Side chain choices for a nanobody against Death on curing protein

The target is Death on curing protein from Rhizobiaceae: MPAEAIIKFNRQQVALTEENYALLFPEKLDGAIMRPQNSFYYDGNSDVVSLSVNLMLSVASAHAFEQGNKRTGFVSGYAFLLSNGYDIRADLLDSAYLGQAFTDLIKRVRTASEFEAILKANVFAV

The starting binder is a nanobody of 123 residues: QVQLVESGGGVVQPGRSLRLSCAASGFTGDFLYAGWYRQAPGKQRELVAFINWDGSTINYADSVKGRFTISRDNSKNTMYLQMNSLKPEDTAVYYCARRDFSFGSGLGGLAYWGQGTQVTVSS

Co-folded model of the target and the binder:
């Protein structure tokens, strides 16, 4: 996932809410991008959903942007799934349940494995 | 007020070509994915062609592979479906759709659909 794509996603998310765009810490964004790549190459993780959640968490938690870090994290992982030929059912995507589940993941109330299971039950090949 | 408007449908003979257009207006950002869907009378809506946000994933229904091509022109904010070698089974209402980013709890996409354009292939 290129940094330019994630920056574009943040710009779009904050524009929708009329929030300011700023990339405060470019180095934190670069680090967040590398974590899923390291999981793939060094931990042998080839599960597309697991890698997607890794990217979501990594970007959301890095706080590289002034605003919209959580939204950018989720959208980046979702865009990663799409680039690998998978989509998520619209019923889940539009639900308050997914929003709360992702918030709980960031707050460490829900484990990554639990969040992955939610996505895996709702992912389909496009 | 966002809008997707399909055009280019019509009645054609088998073996001929049509080019559908999907003009987008009122959108402030780009899509996560976009595609063409079709629905024949009494049948479920089916995906015809799919393109993701960076163009790295382009997929077609098996029934249209090699005959249909999805493309986009970002300067005109328009997506196209080039339909070659049309067959009677391609007869349907064709819809364009896109999914954008959403706001609120920070999750989900917004799905937008056009009104549809009729394509009829009759011998």
């Amino acid at each position: 996932m290129p940094a330019e794509a994630i920056i574009k996603f943040n710009r779009q998310q904050v524009a929708l809410t009329e929030e300011n765009y700023a990339l405060l810490f470019p180095e934190k964004l670069d680090g967040a991008i590398m974590r899923p790549q390291n999981s793939f190459y060094y931990d042998g993780n080839s599960d597309v959903v697991s890698l997607s959640v890794n990217l979501m968490l990594s970007v959301a938690s890095a706080h590289a942007f002034e605003q919209g870090n959580k939204r950018t994290g989720f959208v980046s992982g979702y865009a990663f799934l799409l680039s690998n030929g998978y989509d998520i059912r619209a019923d889940l995507l539009d639900s308050a349940y997914l929003g709360q589940a992702f918030t709980d993941l960031i707050k460490r109330v829900r484990t990554a494995s639990e969040f992955e299971a939610i996505l895996k039950a709702n992912v389909f090949a496009v | 007020q966002v809008q997707l408007v399909e055009s280019g449908g019509g009645v054609v003979q088998p073996g001929r070509s049509l080019r559908l257009s999907c003009a987008a207006s009122g959108f402030t950002g780009d899509f996560l994915y976009a595609g063409w869907y079709r629905q024949a009378p009494g049948k479920q809506r089916e995906l015809v062609a799919f393109i993701n946000w960076d163009g790295s994933t382009i997929n077609y229904a098996d029934s249209v592979k090699g005959r249909f091509t999805i493309s986009r022109d970002n300067s005109k904010n328009t997506m196209y479906l080039q339909m070659n070698s049309l067959k009677p089974e391609d007869t349907a209402v064709y819809y364009c759709a896109r999914r954008d980013f959403s706001f609120g709890s920070g999750l989900g996409g917004l799905a937008y659909w056009g009104q549809g354009t009729q394509v009829t292939v009759s011998s």

The site is mostly helical, taking in the target's Phe9, Tyr78, Leu82 and Ser83, and extends to its terminal Val126. All three of the nanobody's binding loops, CDR1, CDR2 and CDR3, reach it. Residues are numbered sequentially along each chain, not by an antibody scheme. Every structure and binding outcome here is a computed prediction, not a measurement. Each round is compared with the baseline, the best design so far.

Problem. Suppose we change the binder's tryptophan 53 to tyrosine. Is that an upgrade for binding?

Solution. No, it is predicted to be a large downgrade. In CDR2, Trp53 lies against the target's Met1, Ala5, Phe9 and Ala79, and hydrogen bonds to Ser83 and the Ala79 backbone. The smaller ring may not replace those interactions here, but the variant cannot be placed reliably enough to tell. The baseline stands.

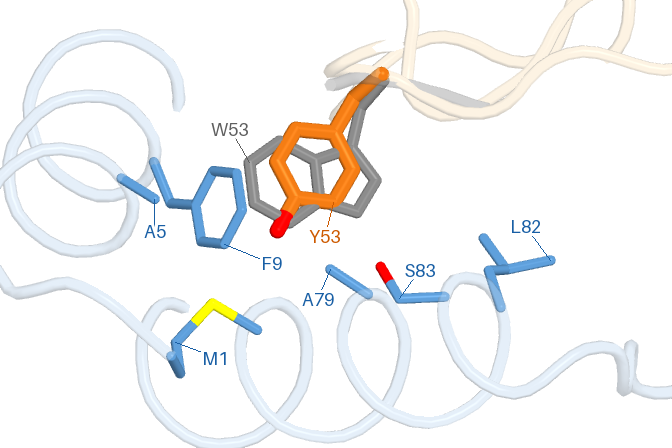
Tryptophan 53 to tyrosine, with the old side chain gray, the new one orange, and target residues including Phe9, Ala79 and Ser83 blue. In every panel, a dashed line is a polar contact in that particular model; only those that persist from model to model count as bonds in the text.

Problem. What would you expect leucine 32 to aspartate to do to binding, if anything?

Solution. It is expected to weaken it greatly. Leu32, in CDR1, rests on the target's Tyr78. The variant has no dependable modelled position, plausibly because a charged carboxylate is costly to bury on a nonpolar surface. Leucine stays.

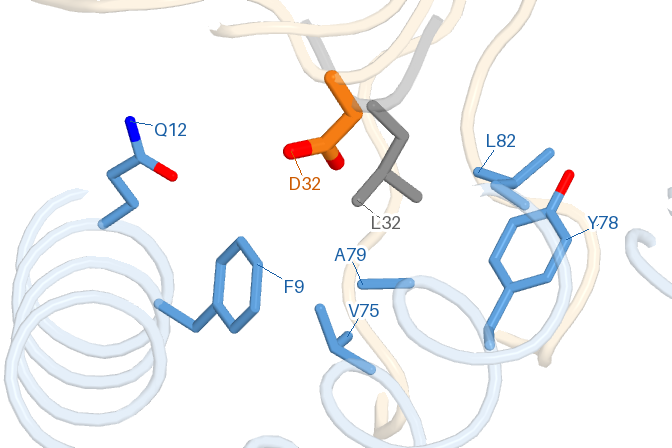
Leucine 32 to aspartate, laid onto the baseline's pose near target Phe9, Val75 and Tyr78.

Problem. Say we are about to order the arginine 99 to asparagine variant. Does it bind better or worse than the baseline?

Solution. Far worse, by prediction, so we pass. Arg99, in CDR3, lies along the target's Tyr78 and Ala90 and forms a salt bridge with Asp94. Asparagine has neither the reach nor the charge, which may be why no convincing complex emerges.

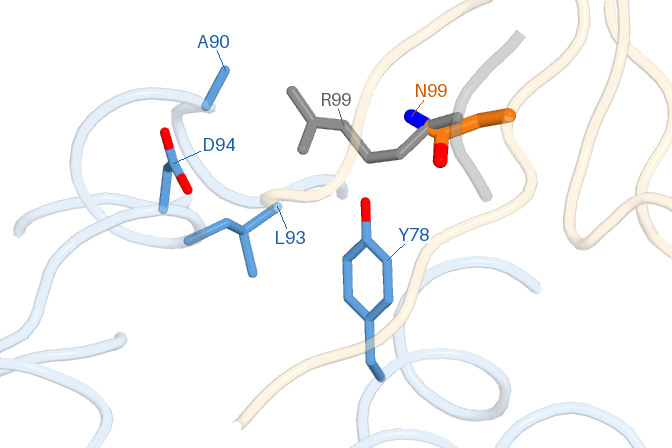
Arginine 99 to asparagine beside target Tyr78, Ala90 and Asp94.

Problem. Make a call on phenylalanine 103 to proline together with leucine 110 to serine: keep, cut or indifferent?

Solution. Keep; predicted binding improves, and the pair enters the baseline. Both sit in CDR3. Phe103 leans on the target's Arg71, whereas Pro103 meets the target's Leu16. Position 110 has no lasting contact before or after. Proline may stiffen the loop, and serine may suit a spot open to water, but neither can be credited alone.

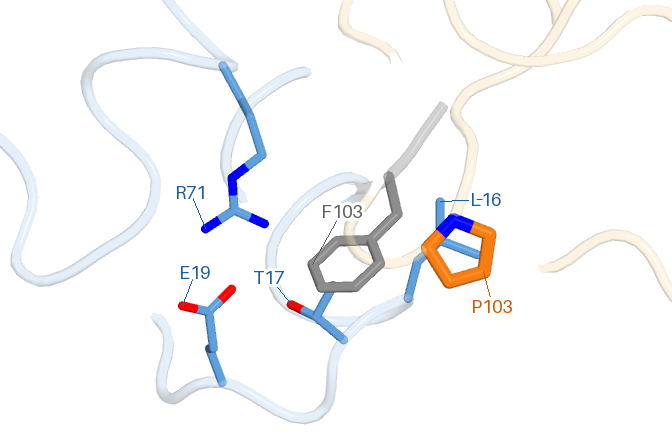
Phenylalanine 103 to proline with target Leu16, Thr17 and Arg71.

Problem. On this new baseline, what is the likely effect of tryptophan 53 to tyrosine?

Solution. A loss in predicted binding, so tryptophan stays. Tyr53 still touches the target's Ala5, Phe9 and Ala79, but gives up Met1, Leu82 and the hydrogen bonds to Ala79 and Ser83. The binder's nearby Asn52, Ser56 and Thr57 also lose contacts. Its Tyr33 and Leu47 gain the target's Asp87 and Val126, respectively, which apparently does not make up for a looser CDR2.

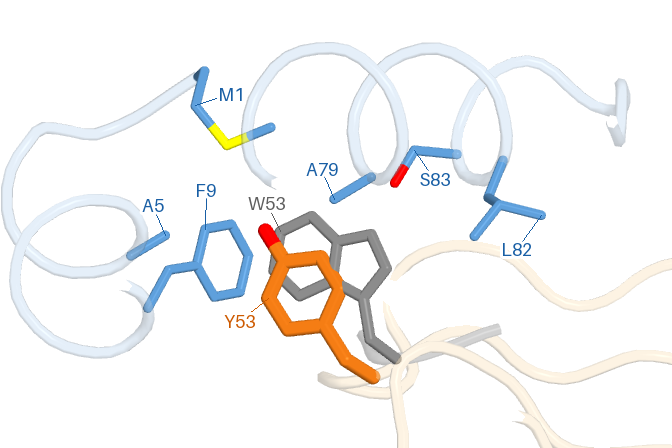
Tryptophan 53 to tyrosine among target Met1, Phe9, Ala79 and Ser83.

Problem. Imagine changing tyrosine 33 to glycine. Would that be an upgrade?

Solution. Yes, a large predicted upgrade, and it joins the baseline. Tyr33, in CDR1, presses on the target's Leu82, which Gly33 only grazes. Around it, the binder's Phe50 gains the target's Leu82, its Leu32 gains Phe9 and its Leu47 gains Val126. Meanwhile its Asn52 and Trp53 leave Leu82, and its Ser56 loses a hydrogen bond to target Ser83. Removing the bulky ring may let neighbouring hydrophobic side chains seat better.

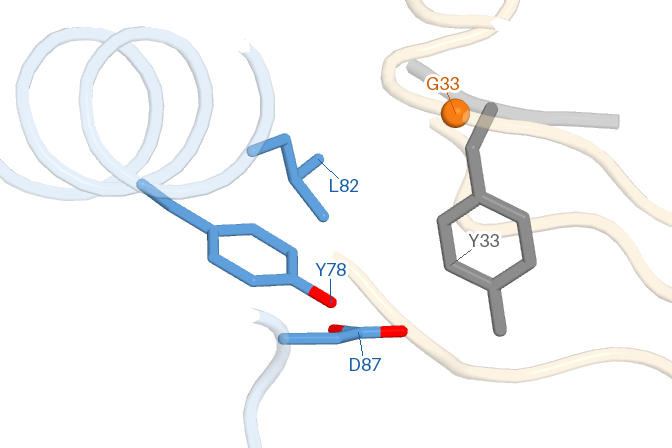
Tyrosine 33 to glycine beside target Tyr78, Leu82 and Asp87.

Problem. What do you expect glycine 108 to isoleucine to do to binding strength?

Solution. The prediction is a sharp weakening, so glycine remains. In CDR3, the Gly108 backbone hydrogen bonds to the target's Gln13. Ile108 trades that for the target's Phe74, Tyr78 and Leu93. The binder's Arg99 switches its salt bridge from target Asp87 to Asp94, and the binder's Leu107 loses target Leu98. The added bulk seems to push the loop out of a better arrangement.

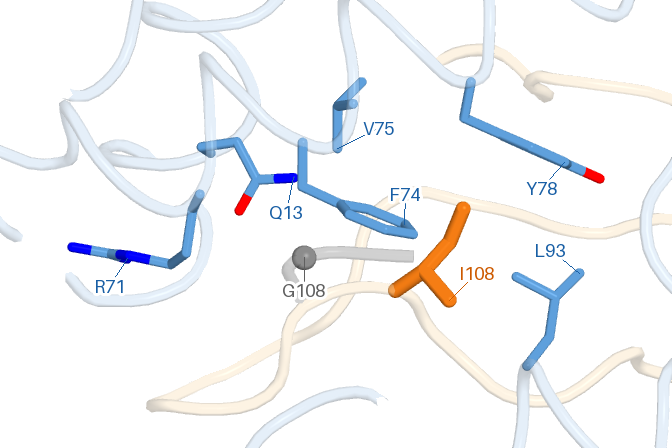
Glycine 108 to isoleucine with target Gln13, Phe74, Tyr78 and Leu93.

Problem. If we order leucine 107 to histidine, do we get a better or a worse binder?

Solution. Neither; computed binding is about the same, and we retain leucine. Leu107, in CDR3, nestles against the target's Phe74, Leu98, Gly99 and Phe102. Histidine keeps Phe74 and Leu98 and picks up the target's Leu93, including a hydrogen bond to its backbone. The gains may simply offset the losses.

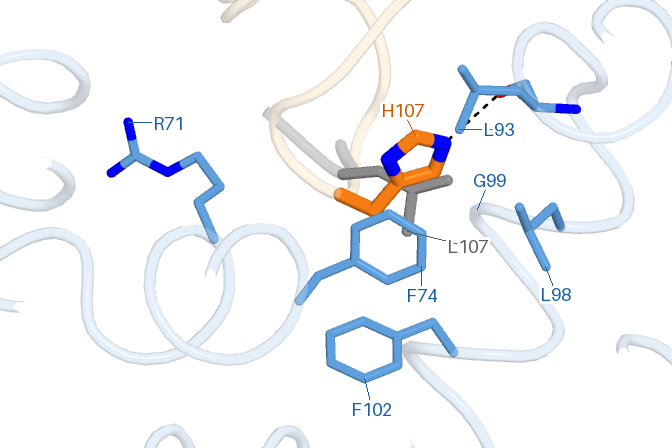
Leucine 107 to histidine among target Phe74, Leu93, Leu98 and Phe102.

Problem. Leucine 32 to methionine: keep, cut or indifferent?

Solution. Cut; modelled binding worsens greatly. Leu32 now fits against the target's Phe9, Val75 and Tyr78. Methionine loses Phe9 and reaches the target's Ala79 and Leu82 instead. In CDR3, Gly108 lets go of target Gln13, and Ala111 of target Ala90 and Asp94. Since aspartate also fares badly, this position appears to need leucine's branched shape as well as its nonpolar character.

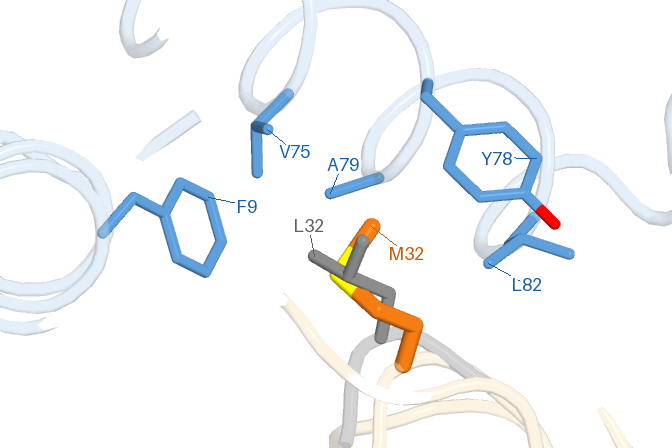
Leucine 32 to methionine among target Phe9, Val75, Tyr78 and Leu82.

Problem. What is likely to follow from arginine 99 to leucine combined with leucine 107 to tyrosine?

Solution. A heavy loss in predicted binding, and neither is kept. In this baseline Arg99 forms a salt bridge with the target's Asp87 and a hydrogen bond with Tyr78, both beyond a leucine side chain. Tyr107 might also crowd the patch around target Phe74 and Leu98. The variant's placement is uncertain, and the two effects cannot be separated.

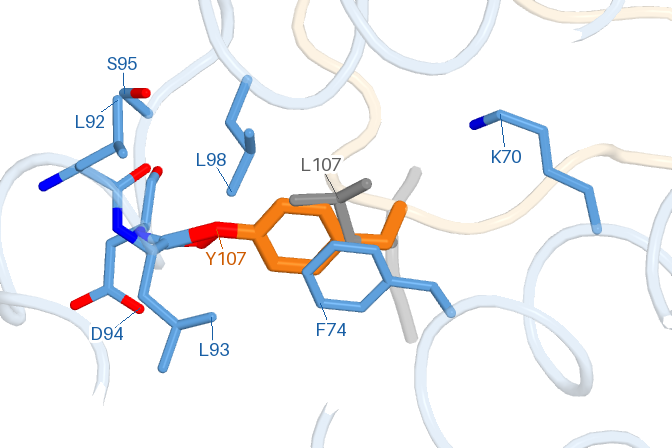
Leucine 107 to tyrosine near target Phe74, Leu93 and Leu98.

Problem. Suppose someone changes phenylalanine 50 to serine and threonine 57 to isoleucine. Is that a step up?

Solution. No, it is predicted to be a long step down, and the baseline holds. In CDR2, Phe50 spans the target's Leu82 and Val126, while Thr57 hydrogen bonds to the backbone of target Ser83. One mutation removes an aromatic surface and the other a hydroxyl. Either could explain why no clear binding arrangement is found.

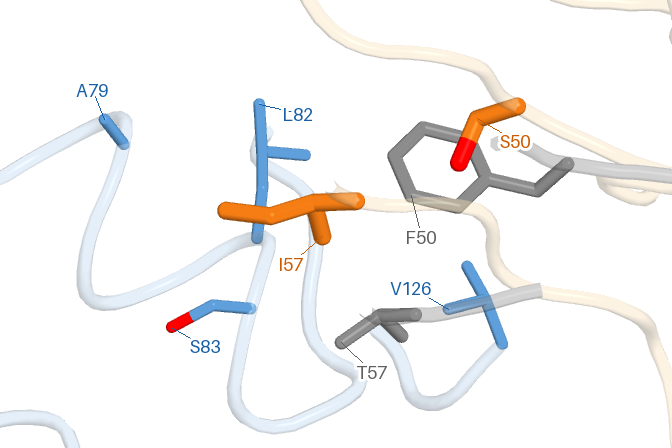
Phenylalanine 50 to serine and threonine 57 to isoleucine with target Leu82, Ser83 and Val126.

Problem. How would you expect binding to respond to threonine 28 to aspartate plus serine 102 to leucine?

Solution. It is expected to weaken severely, so both are dropped. Thr28 in CDR1 only brushes the target's Leu16, and Ser102 in CDR3 is just as lightly engaged with target Gln13 and Leu16. The variant gives no trustworthy complex, and these faint contacts do not explain why.

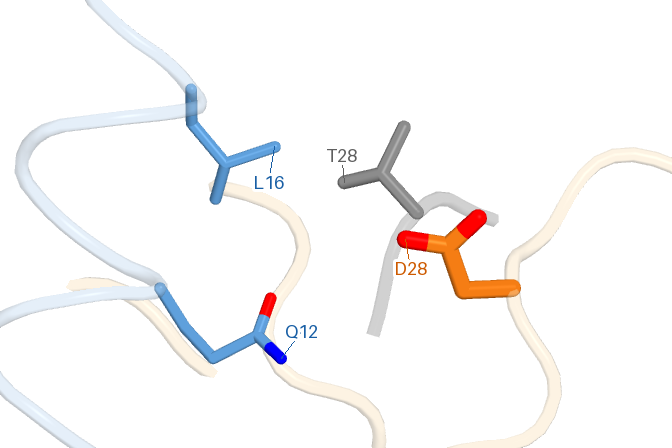
Threonine 28 to aspartate beside target Gln12 and Leu16.

Problem. We could order asparagine 52 to glutamine. Would it bind better or worse than the baseline?

Solution. Far worse in the prediction, so asparagine stays. Asn52, in CDR2, hydrogen bonds to the target's Ser83. Glutamine carries the same amide one carbon farther out and may overshoot that partner, though there is no reliable structure to confirm it.

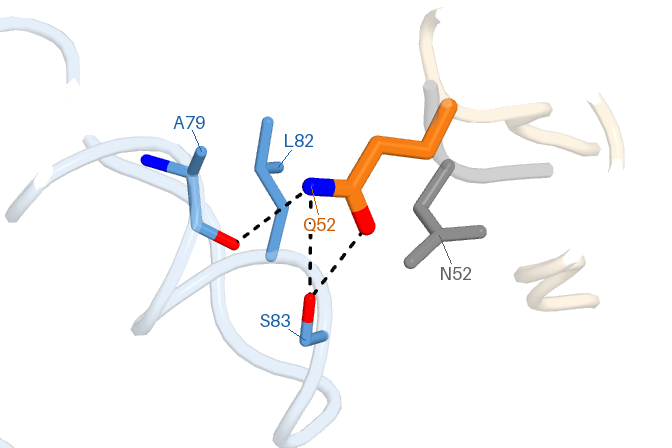
Asparagine 52 to glutamine with target Ala79, Leu82 and Ser83.

Problem. What is your call on tryptophan 53 to tyrosine in the present baseline: keep, cut or indifferent?

Solution. Keep; predicted binding improves, and Tyr53 enters the baseline. Here Trp53 touches the target's Met1, Phe9 and Ala79 without its earlier hydrogen bonds. Tyrosine holds those contacts and adds the target's Ala5. Only tyrosine 33 to glycine separates this round from the previous attempt, which suggests that reseating the interface removes tryptophan's advantage. The value of a mutation depends on its surroundings.

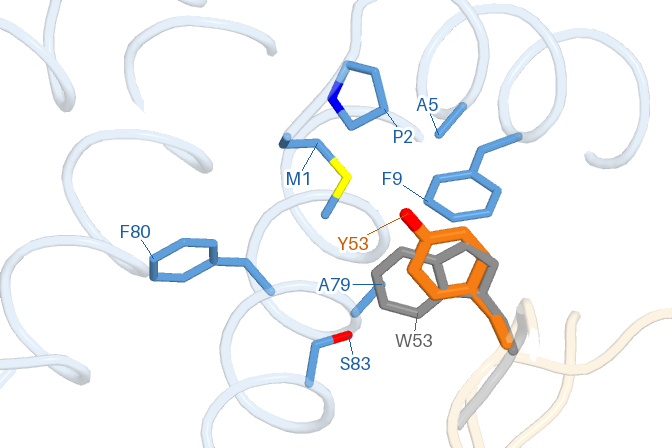
Tryptophan 53 to tyrosine among target Met1, Ala5, Phe9 and Ala79.

Problem. What is the likely effect of aspartate 30 to histidine with asparagine 52 to threonine?

Solution. A large loss in computed binding, and we take neither. Asp30, in CDR1, forms a salt bridge with the target's Lys8, and Asn52 both touches and hydrogen bonds to target Ser83. Histidine lacks the negative charge, and threonine may fall short of Ser83. With no settled model of the complex, the blame cannot be divided.

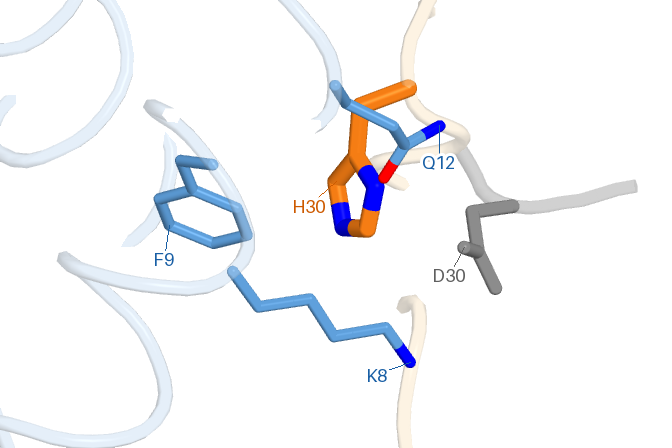
Aspartate 30 to histidine, laid onto the baseline's pose near target Lys8, Phe9 and Gln12.

Problem. Suppose we change glycine 106 to serine. Is that an upgrade?

Solution. No, the prediction is more of a wash, and glycine stays. Gly106, in CDR3, skims the target's Lys70 and Arg71. Serine does likewise and just reaches the target's Gly99. There seems to be room for a small side chain but little for it to grip.

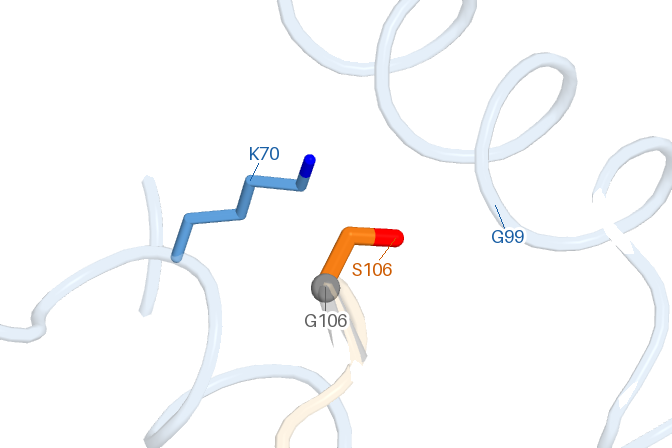
Glycine 106 to serine beside target Lys70 and Gly99.

Problem. What, if anything, should serine 110 to aspartate do to binding?

Solution. It is predicted to weaken it greatly, so serine remains. Ser110, in CDR3, sits at the fringe of the target's Leu93 and Asp94. A new negative charge may be repelled by Asp94, although the variant's position is too uncertain to show this.

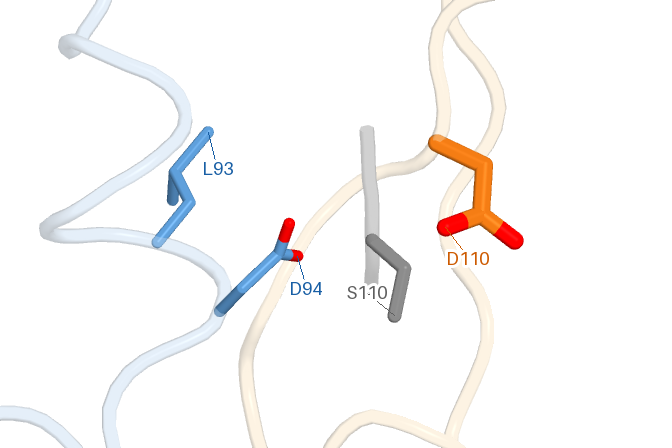
Serine 110 to aspartate beside target Leu93 and Asp94.

The best design overall carries tyrosine 33 to glycine, tryptophan 53 to tyrosine, phenylalanine 103 to proline and leucine 110 to serine. It is predicted to bind far better than the start, with a confidently modelled interface.

Its sequence is: QVQLVESGGGVVQPGRSLRLSCAASGFTGDFLGAGWYRQAPGKQRELVAFINYDGSTINYADSVKGRFTISRDNSKNTMYLQMNSLKPEDTAVYYCARRDFSPGSGLGGSAYWGQGTQVTVSS

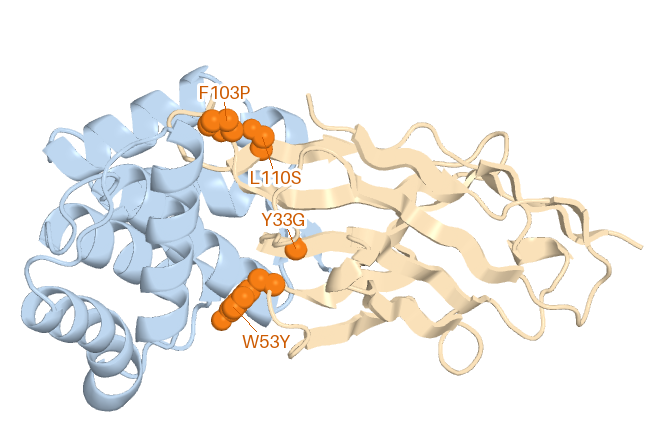
The final complex, with the target pale blue, the binder pale orange and the side chains that differ from the start as orange spheres.

What, then, does this target want? The predictions favor well-fitted nonpolar and aromatic side chains on its hydrophobic patches. The binder's Leu32 covers target Phe9, Val75 and Tyr78, and its Phe50 covers Leu82 and Val126. Its Leu107 covers Phe74 and Leu98, where histidine does about as well. Binder position 33 does much better as glycine than as tyrosine, and only with that glycine present does tyrosine beat tryptophan at 53.

Around this core, the favored designs keep closely matched polar partners: binder Asp30 with target Lys8, binder Asn52 and Thr57 with target Ser83, and binder Arg99 with target Tyr78 and Asp87. In CDR3 they keep Gly108, whose backbone meets target Gln13, and carry Pro103 and Ser110 as a pair.

The predictions argue against aspartate at binder positions 32 and 110, isoleucine's bulk at 108 and the loss of arginine at 99. They also warn against assuming that similar side chains are interchangeable, since methionine at 32 and glutamine at 52 both carry a large predicted cost.